Antibody substitutions against a winged helix-turn-helix protein

Our target is a winged helix-turn-helix domain-containing protein from Alicyclobacillus.

Here is its sequence: MDTNFTQVALRPGLVLDFHREELVQDGLSVSLSKIQFRILHLLALHLGHPVRTDDIIEYAWGKERNISRSELYVYISRLRARVGDNPYSPKLIISIRGLGYLLRSEMEKSS

And here is the starting antibody Fv, with heavy (HC) and light (LC) chains each numbered sequentially: VH: QVQLVQSGAEVKKPGASVKVSCKASGYVSDFDLAHWVRQAPGQGLEWVGWILISQDLTFYAQKFRGRVTMTRDTSISTAYMELSRLRSDDTAVYYCARVPVSRRGKKMSVPPWGRGTLVTVSS VL: QAVLTQPPSVSGAPGQRVTISCTGSSSSVQVLGLVHWYQQLPGTAPKLLIYEASKRPSGVPDRFSGSKSGTSASLAITGLQAEDEADYYCQSLDLSLQSHVFGGGTQLTVL

All the structures and binding effects are model predictions, so experiments might tell a different story.

We begin with the starting design as our template and change HC Phe31 to Trp, in CDR-H1. By the model, this variant is less likely to bind. Phenylalanine rests against target Gly98 and Leu99, and tryptophan extends that contact to Arg97. Elsewhere, HC Gln55 gains contact with target Ile96, while LC Leu93 loses target Leu47. Touching more of the target loop brings no benefit, perhaps because the larger ring shifts how the antibody sits.

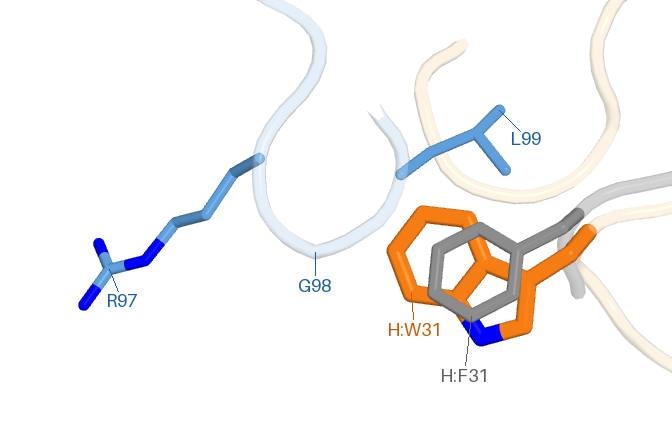
HC Phe31 to Trp, with the old side chain gray, the new one orange, and target Arg97, Gly98 and Leu99 blue. In every panel, a dashed line is a polar contact in that particular model; the discussion ignores those that don't recur across predictions.

Over in CDR-L3, we take LC Leu93 to Tyr, and the model finds binding less likely. Leucine lies against target Leu47. With tyrosine there is no reliable predicted pose, so we cannot trace the setback to particular contacts. The template stays as it is.

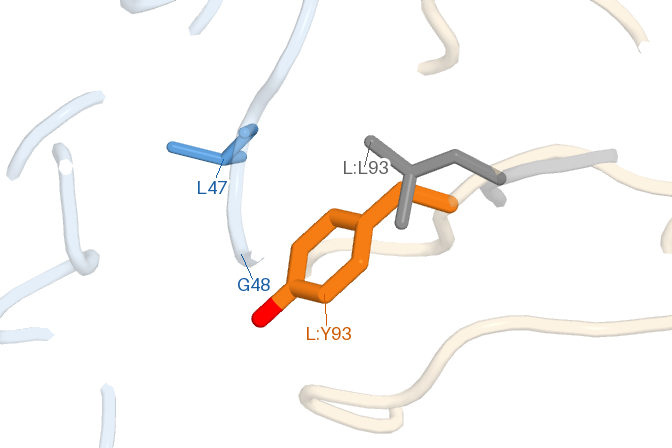
LC Leu93 to Tyr, beside target Leu47 and Gly48.

Now consider HC Ser102 to Pro, in CDR-H3. This variant is predicted to be more likely to bind, and it becomes the template. Serine only grazes target Arg52 and Asp55, and proline does much the same while also brushing His49. Such light contacts explain little. Proline restricts the backbone, so it may help hold the loop in a shape that suits the target.

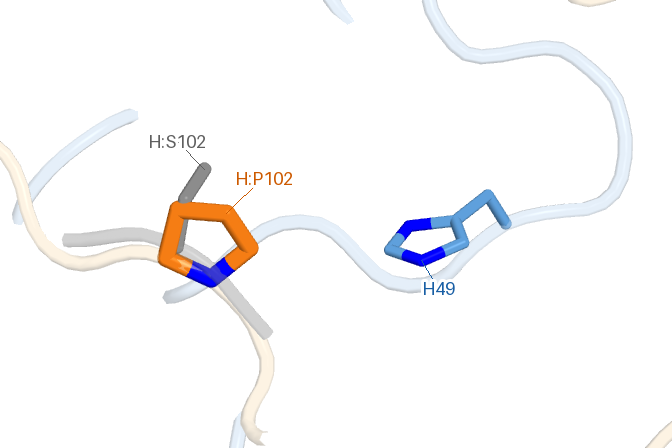
HC Ser102 to Pro, near target His49.

Changing LC Gln30 to Val, in CDR-L1, leaves the modelled likelihood of binding about the same. The glutamine's backbone hydrogen-bonds to target Asn4, whereas valine makes no lasting contact. That bond appears dispensable, and the template keeps its glutamine.

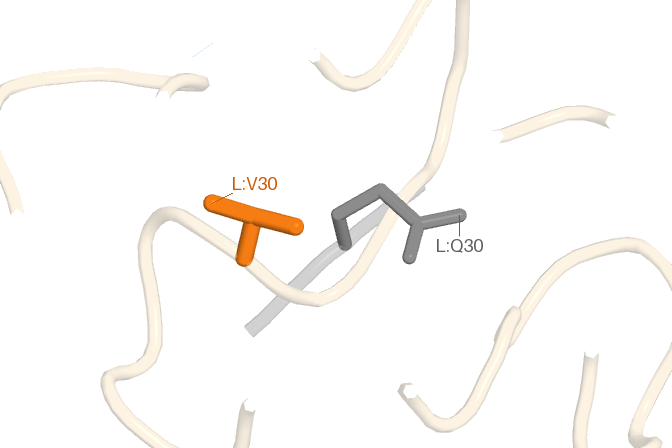
LC Gln30 to Val, with the old binder laid onto the new pose and no target residue near enough to draw.

Back in CDR-H1, we change HC Phe31 to Gly. The model rates this variant about as likely to bind as the template, which we keep. Removing the ring gives up contact with target Gly98, but neighbouring HC Asp32 gains a salt bridge to target Arg52. One may offset the other, which would explain how so large a side chain can go without an evident cost.

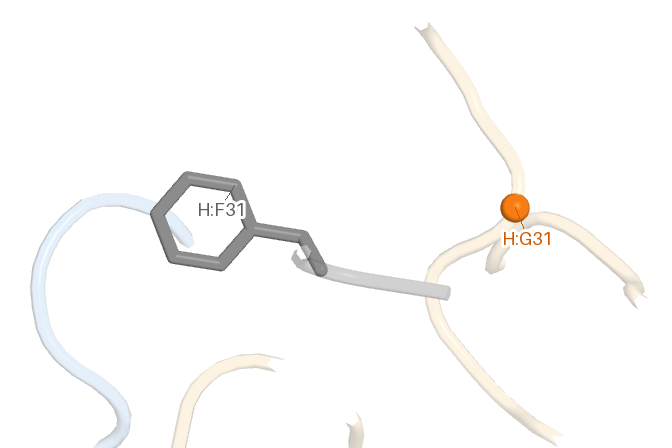
HC Phe31 to Gly, with the old binder superimposed on the new pose and no target residue within drawing range.

Next comes LC Leu93 to Arg, which makes binding more likely by the model. In the current template, leucine sits against target His46 and Leu47. Arginine hydrogen-bonds to the backbone of target His46 and to the side chains of His46 and His49, and it also lies against His49. A long, flexible side chain tipped with hydrogen-bond donors seems well matched to these histidines. Arg93 joins HC Pro102 in the template.

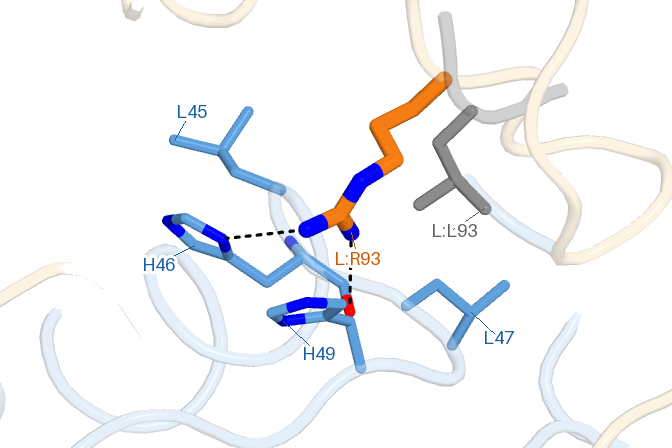
LC Leu93 to Arg, among target Leu45, His46, Leu47 and His49.

What about LC Arg93 to Asn? The prediction is a variant less likely to bind. Asparagine makes a hydrogen bond to the backbone of target Leu47, but the histidine contacts disappear. LC Val29 also loses target Phe5, and LC Val31 loses target Leu45. Polarity alone seems insufficient, and asparagine may simply be too short to reach arginine's partners. We keep arginine.

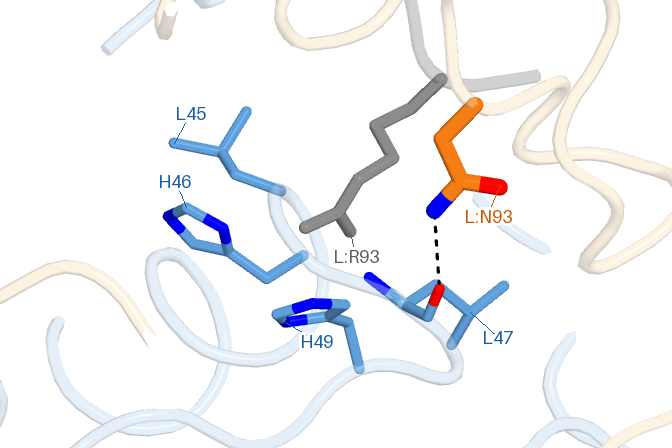
LC Arg93 to Asn, with target Leu45, His46, Leu47 and His49.

With LC Ser28 to Gly, in CDR-L1, the model judges binding more likely, and we carry the substitution into the template. Serine hardly meets target Phe5, and glycine has no stable contact of its own. Elsewhere, LC Gln98 gains target Gly48, LC Val31 loses target Leu45, and HC Arg104 comes near the similarly charged target Lys63. These mixed changes offer no clear explanation. Possibly glycine's backbone freedom lets the loop settle more comfortably.

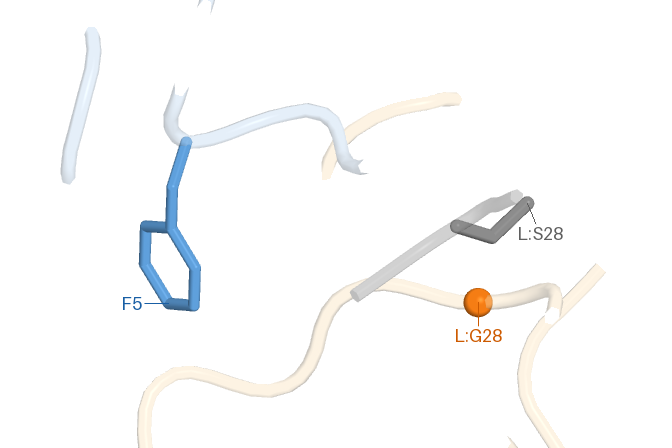
LC Ser28 to Gly, near target Phe5.

On this template we change LC Arg93 to Leu, its starting identity. By the model, the variant is far less likely to bind, so arginine stays. Leucine touches target Leu47 but gives up the hydrogen bond to His46 and the contact with His49. Other contacts shift too: HC Trp50 gains a hydrogen bond to the backbone of target Gly48 and HC Gln55 meets target Ile96, while HC Phe59, LC Leu95 and LC Gln98 lose target Leu102, Leu45 and Gly48, respectively. The comparison again suggests that engaging the histidines matters.

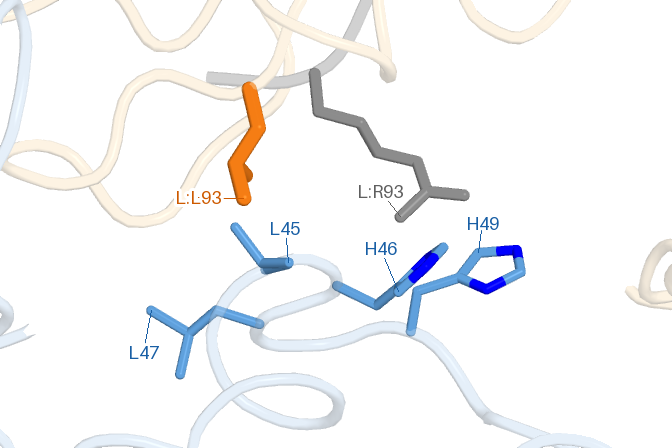
LC Arg93 to Leu, alongside target Leu45, His46, Leu47 and His49.

Taking LC Leu34 to Tyr, in CDR-L1, makes predicted binding neither more nor less likely to any clear degree. Leucine leans on target His46. Tyrosine keeps that contact, adds one with target Leu45, and hydrogen-bonds to both His46 and the Leu45 backbone. The new bonds may only repay the cost of taking polar groups out of water. The template is unchanged.

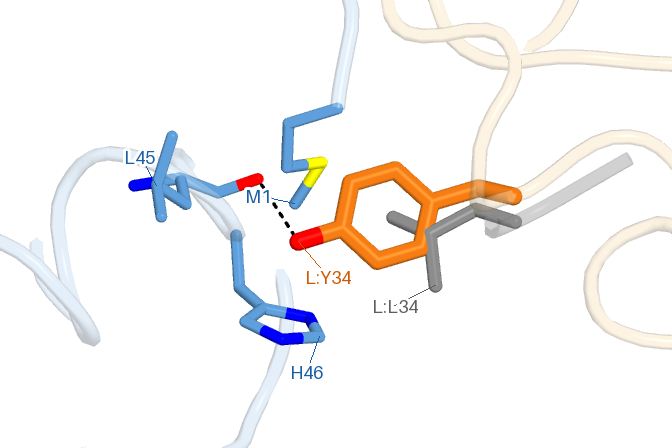
LC Leu34 to Tyr, with target Met1, Leu45 and His46.

In the same loop, LC Val29 to Ile gives a variant about equally likely to bind, according to the model. Valine touches target Phe5, while the larger isoleucine finds no steady partner. HC Arg104 also loses its salt bridge to target Glu58 but escapes the like charge of target Lys63, changes that may partly cancel. We stay with valine.

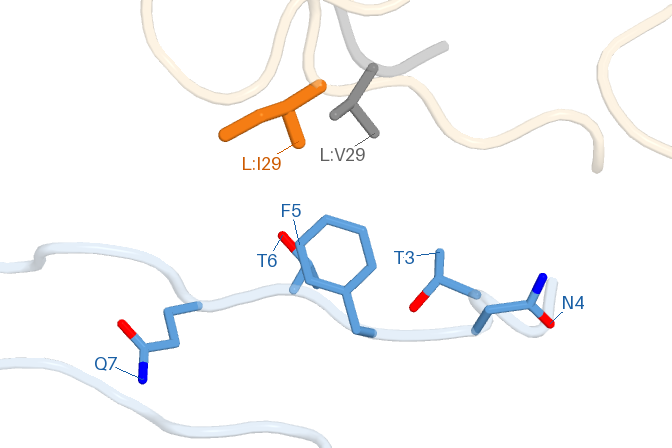
LC Val29 to Ile, near target Thr3, Asn4, Phe5, Thr6 and Gln7.

For LC Val29 to Thr, the predicted chance of binding is again essentially level. Threonine has valine's shape with a hydroxyl in place of a methyl, and it does not hold the contact with target Phe5. A salt bridge between framework residue HC Arg65 and target Glu108 goes as well. Neither contact looks decisive, and the template stands.

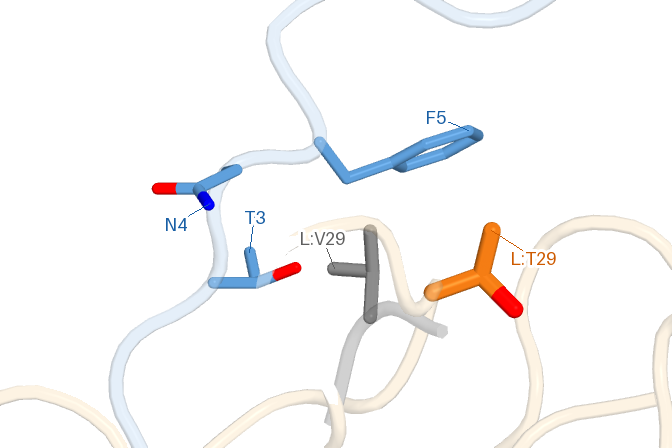
LC Val29 to Thr, beside target Thr3, Asn4 and Phe5.

Returning to CDR-L3, we change LC Leu95 to His, and the model finds it about as likely to bind as the template. Leucine nestles against target Phe5, Leu45 and Leu47. Histidine keeps Phe5 and Leu47, trades Leu45 for Val8, and hydrogen-bonds to the backbone of target Ala44. Meanwhile LC Val29 loses target Phe5 and HC Gln55 gains target Ile96. It looks like an even exchange, and leucine remains.

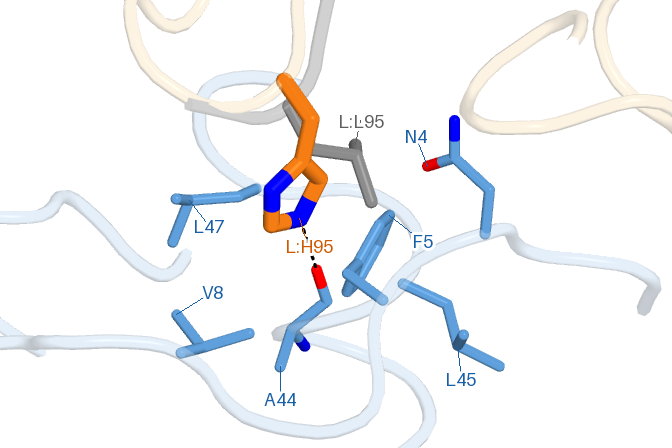
LC Leu95 to His, among target Phe5, Val8, Ala44, Leu45 and Leu47.

Now take HC Val101 to Phe, in CDR-H3. Binding becomes far less likely in the model, and we keep valine. Valine fits against target His49 and Pro50, with its backbone hydrogen-bonded to target Arg52. Phenylalanine preserves all this and also presses against target Arg52 and Leu99. But those are the very residues that HC Arg103 and HC Phe31, respectively, stop resting against, suggesting that the ring crowds out its neighbours.

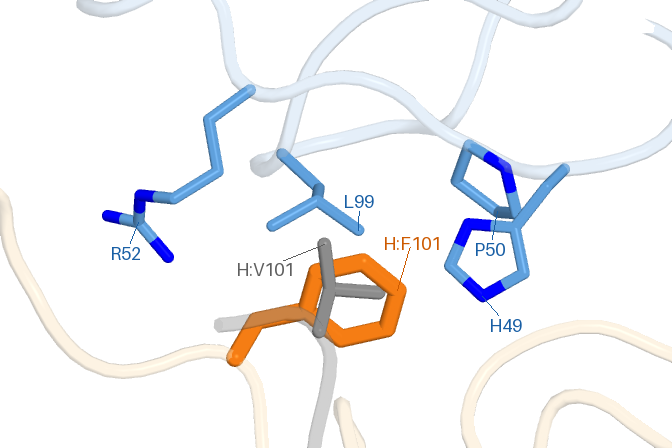
HC Val101 to Phe, with target His49, Pro50, Arg52 and Leu99.

The best design of the series therefore combines HC Ser102 to Pro, LC Leu93 to Arg and LC Ser28 to Gly. By the model, it is far more likely to bind than the starting design, and its interface is predicted with confidence.

Here is its sequence: VH: QVQLVQSGAEVKKPGASVKVSCKASGYVSDFDLAHWVRQAPGQGLEWVGWILISQDLTFYAQKFRGRVTMTRDTSISTAYMELSRLRSDDTAVYYCARVPVPRRGKKMSVPPWGRGTLVTVSS VL: QAVLTQPPSVSGAPGQRVTISCTGSSSGVQVLGLVHWYQQLPGTAPKLLIYEASKRPSGVPDRFSGSKSGTSASLAITGLQAEDEADYYCQSRDLSLQSHVFGGGTQLTVL

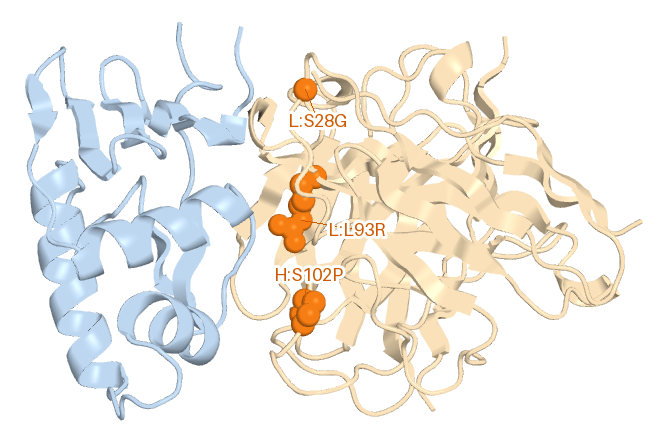
The whole final complex, with the target pale blue, the binder pale orange, and side chains that differ from the start as orange spheres.

So what does this target want? The predictions favor a binder centred on the target's stretch from His46 to Arg52. At LC 93 they prefer arginine, reaching target His46 and His49, to leucine, asparagine or tyrosine. At HC 101 they prefer compact valine against target His49 and Pro50. Hydrophobic side chains surround this centre: HC Leu33 and Trp50 meet target Pro50, HC Leu52 meets target Ile96, and HC Phe59 meets target Gly48 and Leu102, although no variant tests these positions.

The predictions also favor proline at HC 102 and glycine at LC 28, probably for loop shape, and they tolerate the alternatives tried at LC 29, 30, 34 and 95. What they advise against is giving up LC Arg93, or adding bulk with phenylalanine at HC 101 or tryptophan at HC 31, even though those larger rings touch more of the target.